Designing a minibinder for a Streptomyces anti-sigma factor antagonist

How does a small helical protein grip a surface that is partly oily and partly charged? The site on this Streptomyces anti-sigma factor antagonist sets isoleucine, valine and phenylalanine among arginines and glutamates. Covering nonpolar groups releases water favorably, while burying a charge without a partner is costly.

The target sequence is MGKDQASRGEERVADTAETNEQAEPDRLSVTRSVVDGVTVVTVTGEVDHHTSGTLRQALTPADPDGACTVADLSGVPFMDSSGINVLIAGHQAHGPTGWLRLAGVRRPVLRTLEIVGLTPLLPCYPSVRDALAG

The 80-residue starting binder is SDEDLEEAFEEFLDELADALKDDLEEVRGLSHDEFAERMKAFKARQFERARRFGGLDREAVRRELRAMFDVVEFYVALNQ

Every structure and outcome here is computed, and nothing has been measured. Each mutant is compared with the parent, the best design up to that point. The binder meets the site with helices 1 and 3, and residues are the binder's unless marked as the target's.

Q: Should the mutant with L24I, E64N and F74H bind worse than the parent?

A: No, it is predicted to bind about the same, and the parent stays. In helix 1, I24 touches target I115 as leucine did. In helix 3, N64 keeps target P108 and adds F78, while the ring at 74 moves from target N85 to S81. Small gains and losses may cancel.

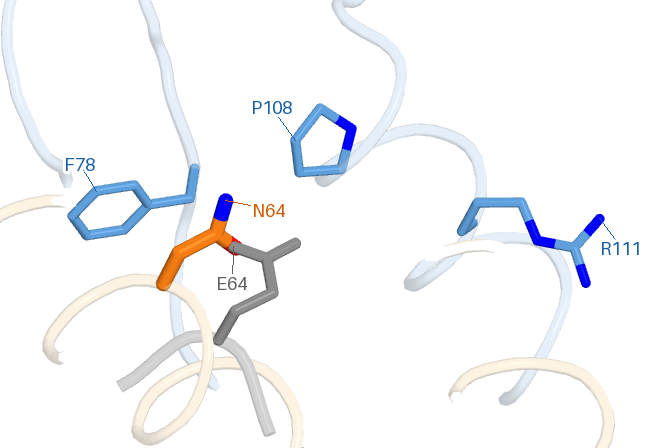
E64N beside target F78, P108 and R111, with the old side chain gray, the new one orange and target residues blue. In every panel, a dashed line is a polar contact in that particular model; the text follows the consensus of the predictions, so the two can differ.

Q: Does the mutant with E64H, M68Q and V71A deserve priority?

A: No, predicted binding falls. H64 still meets target P108, and Q68 rests on target I115. But where V71 sat against target S81, T112 and V116, alanine only grazes the last two. Lost nonpolar bulk is a plausible cause, though three helix 3 residues change together.

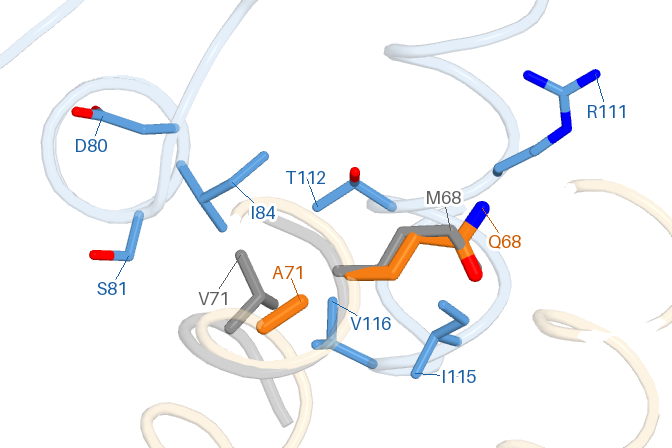
V71A and M68Q near target S81, T112, I115 and V116.

Q: Does D14H help or hurt?

A: Neither, by the prediction, so it is not adopted. D14 in helix 1 forms salt bridges with target R107 and R111, whereas histidine makes no lasting contact. E10 still pairs with both arginines and D70 gains hydrogen bonds to target S81, which may cushion the loss.

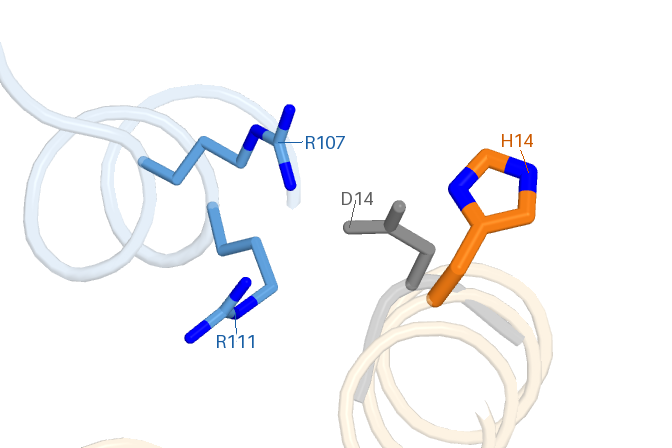
D14H with target R107 and R111.

Q: Should we expect E10L, L13K and M68I together to leave binding intact or change it?

A: They change the prediction greatly for the worse, and the binder can no longer be placed reliably. In the parent, E10 pairs with target R107 and R111, L13 lies against target R111, and M68 brushes target T112 and I115. Removing an acid and adding a lysine beside arginines could cause repulsion, but the blame cannot be divided.

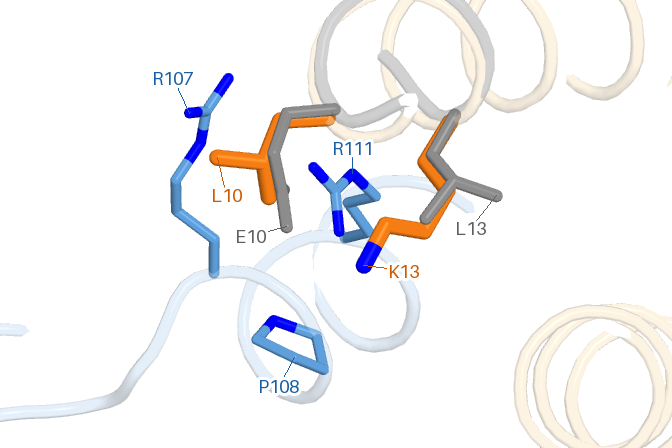
E10L and L13K, laid onto the parent's pose, near target R107, P108 and R111.

Q: Is there reason to worry about A17E?

A: No, it is expected to enhance binding, and this mutant becomes the parent. Like alanine, E17 in helix 1 lies against target R111 and I115, and K21 now reaches target E114 and I115. An acid may suit the nearby arginines, yet it also approaches the like charge of target E114, so the contacts explain the gain only partly.

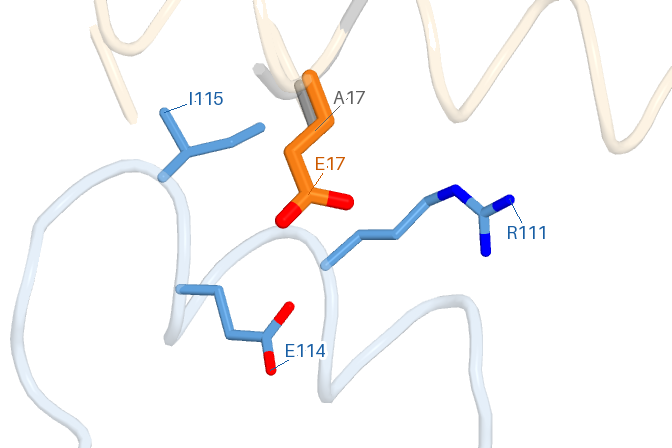
A17E among target R111, E114 and I115.

Q: Should the mutant with A67V, M68L and V71A bind worse than the parent?

A: Yes, far worse in the model. V67 keeps alanine's contact with target F78, but L68 holds only target R111, where methionine also covered I115. A71 gives up target S81, I84 and V116, keeping T112 and adding I115. Thinner packing along helix 3 is a likely, shared cause.

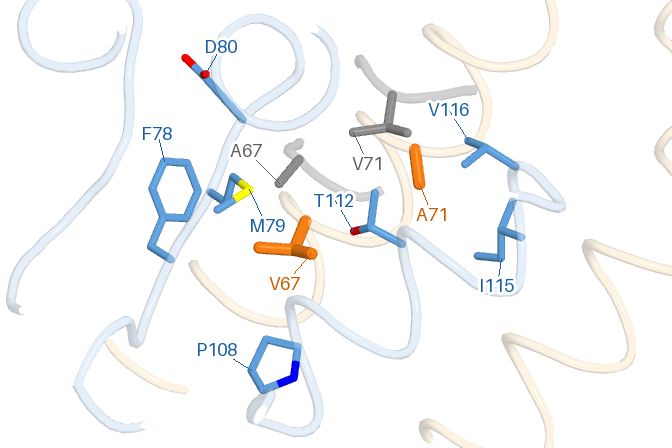
V71A and A67V near target F78, T112, I115 and V116.

Q: Should we prioritize K21E?

A: No, computed binding drops. K21 in helix 1 lies against target E114 and I115, and glutamate keeps only the isoleucine. A negative charge is probably unwelcome next to the target's own acid.

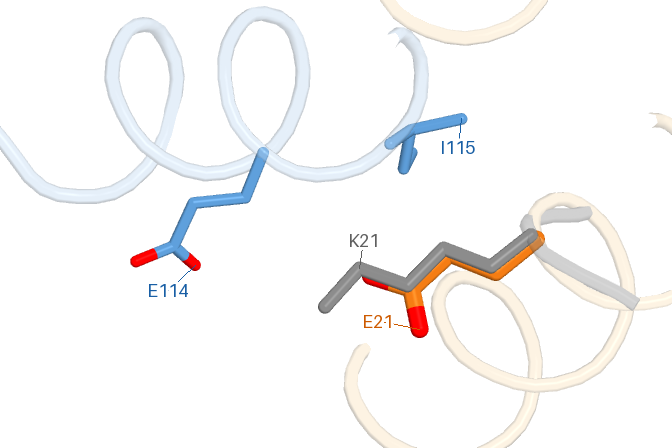
K21E beside target E114 and I115.

Q: Does V71A on its own help or hurt?

A: It hurts predicted binding. Valine's branched side chain touches target S81, I84, T112 and V116, while alanine reaches only T112 of these. L24 also loses target I115 and V116. In this parent, the smaller residue seems to leave a nonpolar patch underfilled.

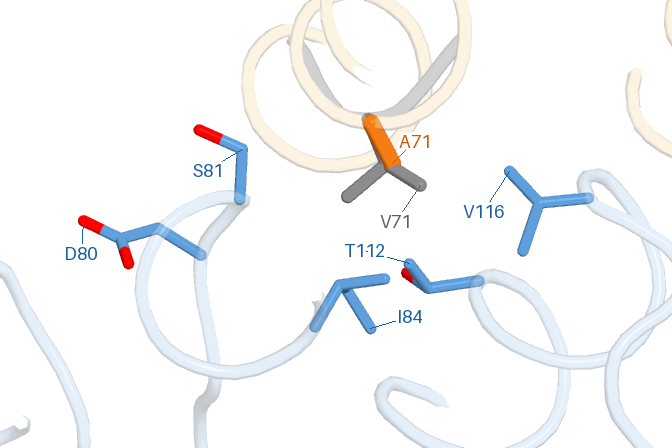
V71A facing target S81, I84, T112 and V116.

Q: Will L13G leave binding intact or change it?

A: It changes it, much for the worse in the prediction, with no dependable binding pose. L13 leans on target R111, whose long carbon stem offers a packing surface. Glycine removes that support and may also loosen helix 1.

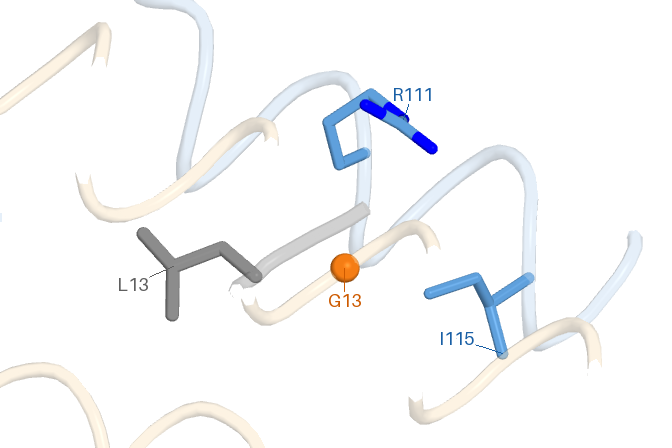
L13G near target R111 and I115.

Q: Should we worry about combining D4E, V71A and F74I?

A: No, predicted binding improves, and all three pass into the new parent. Position 4 in helix 1 makes no stable target contact either way. A71 touches target T112 and I115. Where F74 met target S81 and N85, I74 meets S81, I84 and V116, all former partners of V71. K21 also gains a salt bridge to target E114. Since V71A alone fares worse, isoleucine plausibly takes over the patch that valine vacates, although F74I is not tested separately.

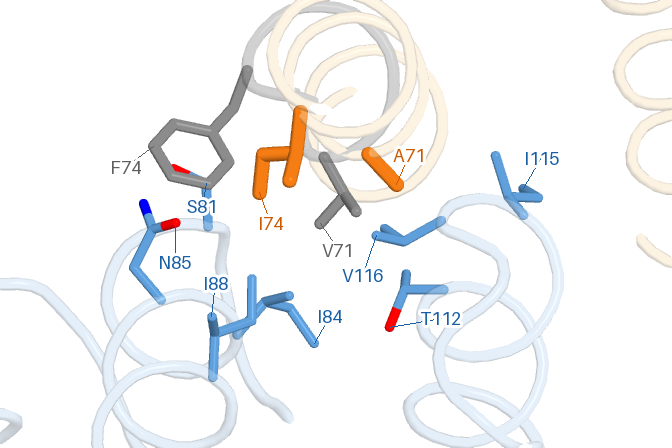
V71A and F74I with target S81, I84, N85, T112, I115 and V116.

Q: Should R63I bind worse than the parent?

A: Yes, the predicted loss is large. R63 in helix 3 forms a salt bridge with target E46 and rests on target F78. Isoleucine keeps that ring and adds target P108, but cannot pair with an acid. The charge pair appears to matter more than the extra packing, though helix 1 contacts also rearrange.

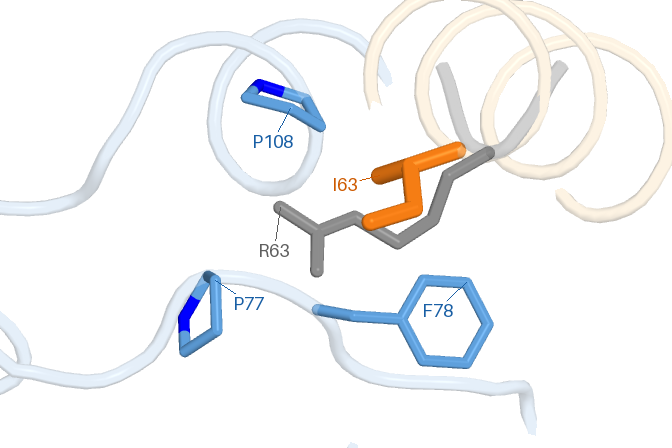
R63I near target P77, F78 and P108, with the old binder laid onto the new pose.

Q: Is M68G one to prioritize?

A: No, expected binding falls sharply, and the model finds no convincing placement. M68 stretches from helix 3 onto target R111 and I115. Glycine has no side chain to cover them, and its flexibility may weaken the helix.

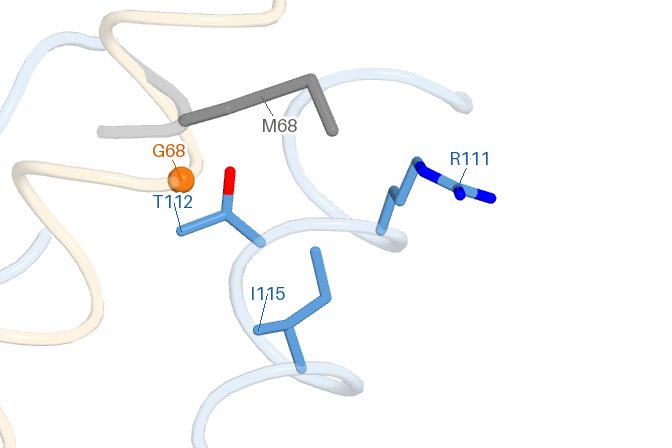
M68G beside target R111, T112 and I115.

Q: Do L20R, L24I and E64I together help or hurt?

A: They hurt predicted binding badly, leaving the pose uncertain. In the parent, L20 and L24 only skim target I115, and E64 skims target P77, F78 and P108. Such light contacts do not explain the loss. A charge at 20 might disturb the binder's own packing, but that is conjecture.

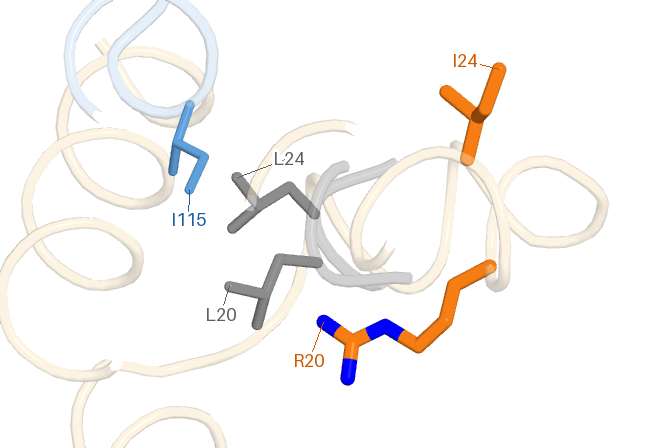
L20R and L24I, laid onto the parent's pose, near target I115.

Q: Should we expect E10Q to leave binding intact or change it?

A: Binding is predicted to stay intact, and the parent is retained. The salt bridges to target R107 and R111 go, but glutamine packs against the first and hydrogen-bonds to the second, preserving the backbone hydrogen bond too. A neutral polar group seems sufficient here, with D14 still supplying charge.

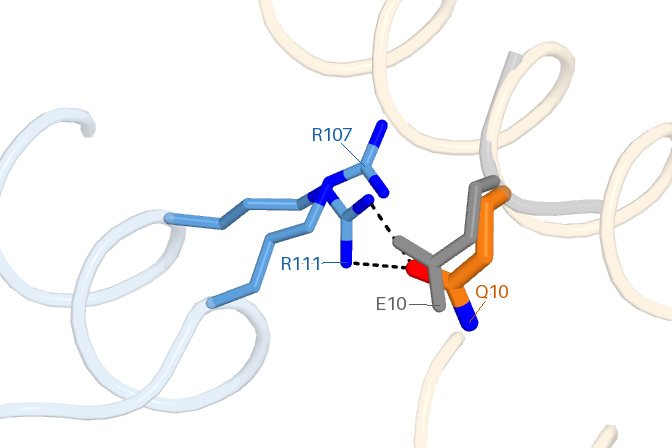
E10Q with target R107 and R111.

Q: Is the reversion E17A cause for concern?

A: No, it seems to leave predicted binding alone, and E17 stays. Alanine still touches target R111 and I115, without the like charge near target E114, and E7 gains a salt bridge to target R107. The earlier benefit of glutamate apparently depends on the rest of the design.

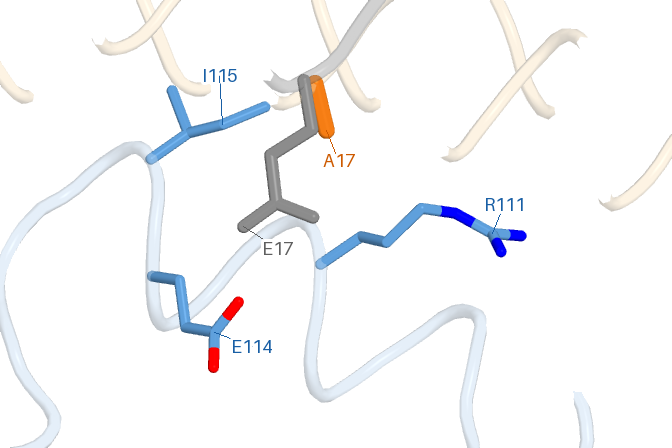
E17A among target R111, E114 and I115.

Q: Should K21I bind worse than the parent?

A: No, it is predicted to bind better, and it becomes the parent. Lysine's salt bridge with target E114 gives way to isoleucine packing against both target E114 and I115. An ion pair competes with water, so nonpolar cover may be worth more here.

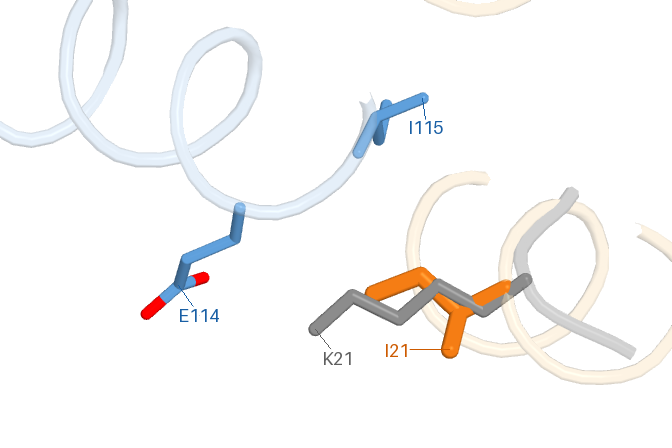
K21I beside target E114 and I115.

Q: Does L13N deserve priority?

A: No, predicted binding falls steeply, and no trustworthy pose emerges. Asparagine is shorter, more polar and less suited to helices than the leucine resting on target R111. Together with the glycine result, this suggests a need for nonpolar bulk, whether for the interface or for the binder's fold.

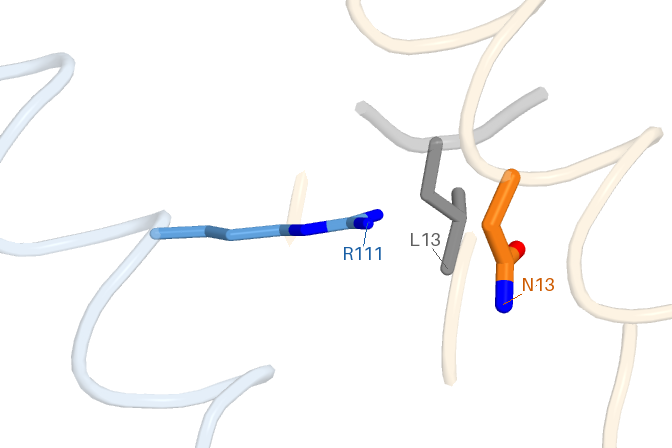
L13N next to target R111.

The best design overall carries D4E, A17E, K21I, V71A and F74I. It is predicted to bind far better than the starting binder, with a confidently modelled interface.

Its sequence is SDEELEEAFEEFLDELEDALIDDLEEVRGLSHDEFAERMKAFKARQFERARRFGGLDREAVRRELRAMFDAVEIYVALNQ

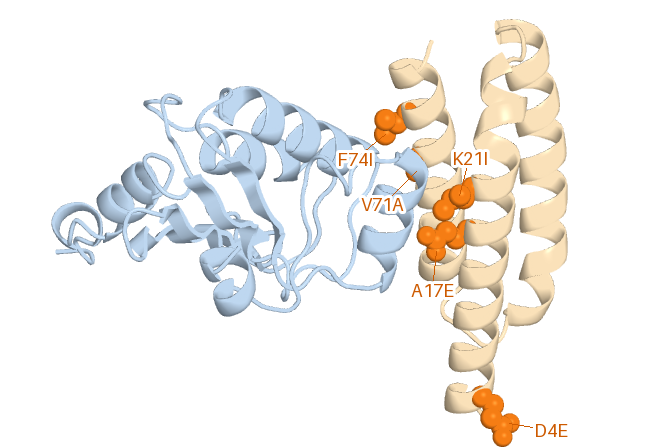
The final complex, with the target pale blue, the binder pale orange and side chains that differ from the start as orange spheres.

What, then, does this target want? The predictions favor nonpolar side chains over its helical face: leucine at 13 against target R111, methionine at 68 across target R111 and I115, and isoleucine at 21 over target E114 and I115. Target I84 and V116 seem to need a branched nonpolar partner, supplied by V71 or, in the best design, by I74 alongside A71.

Among the charges, the predictions most clearly favor R63 paired with target E46. Acids at 10 and 14 complement target R107 and R111, though E10Q and D14H are each tolerated, and position 17 accepts glutamate or alanine in the later design.

The predictions argue against glycine at 13 or 68, asparagine at 13, an acid at 21, trading R63 for isoleucine, and shrinking V71 with nothing to cover the patch it leaves.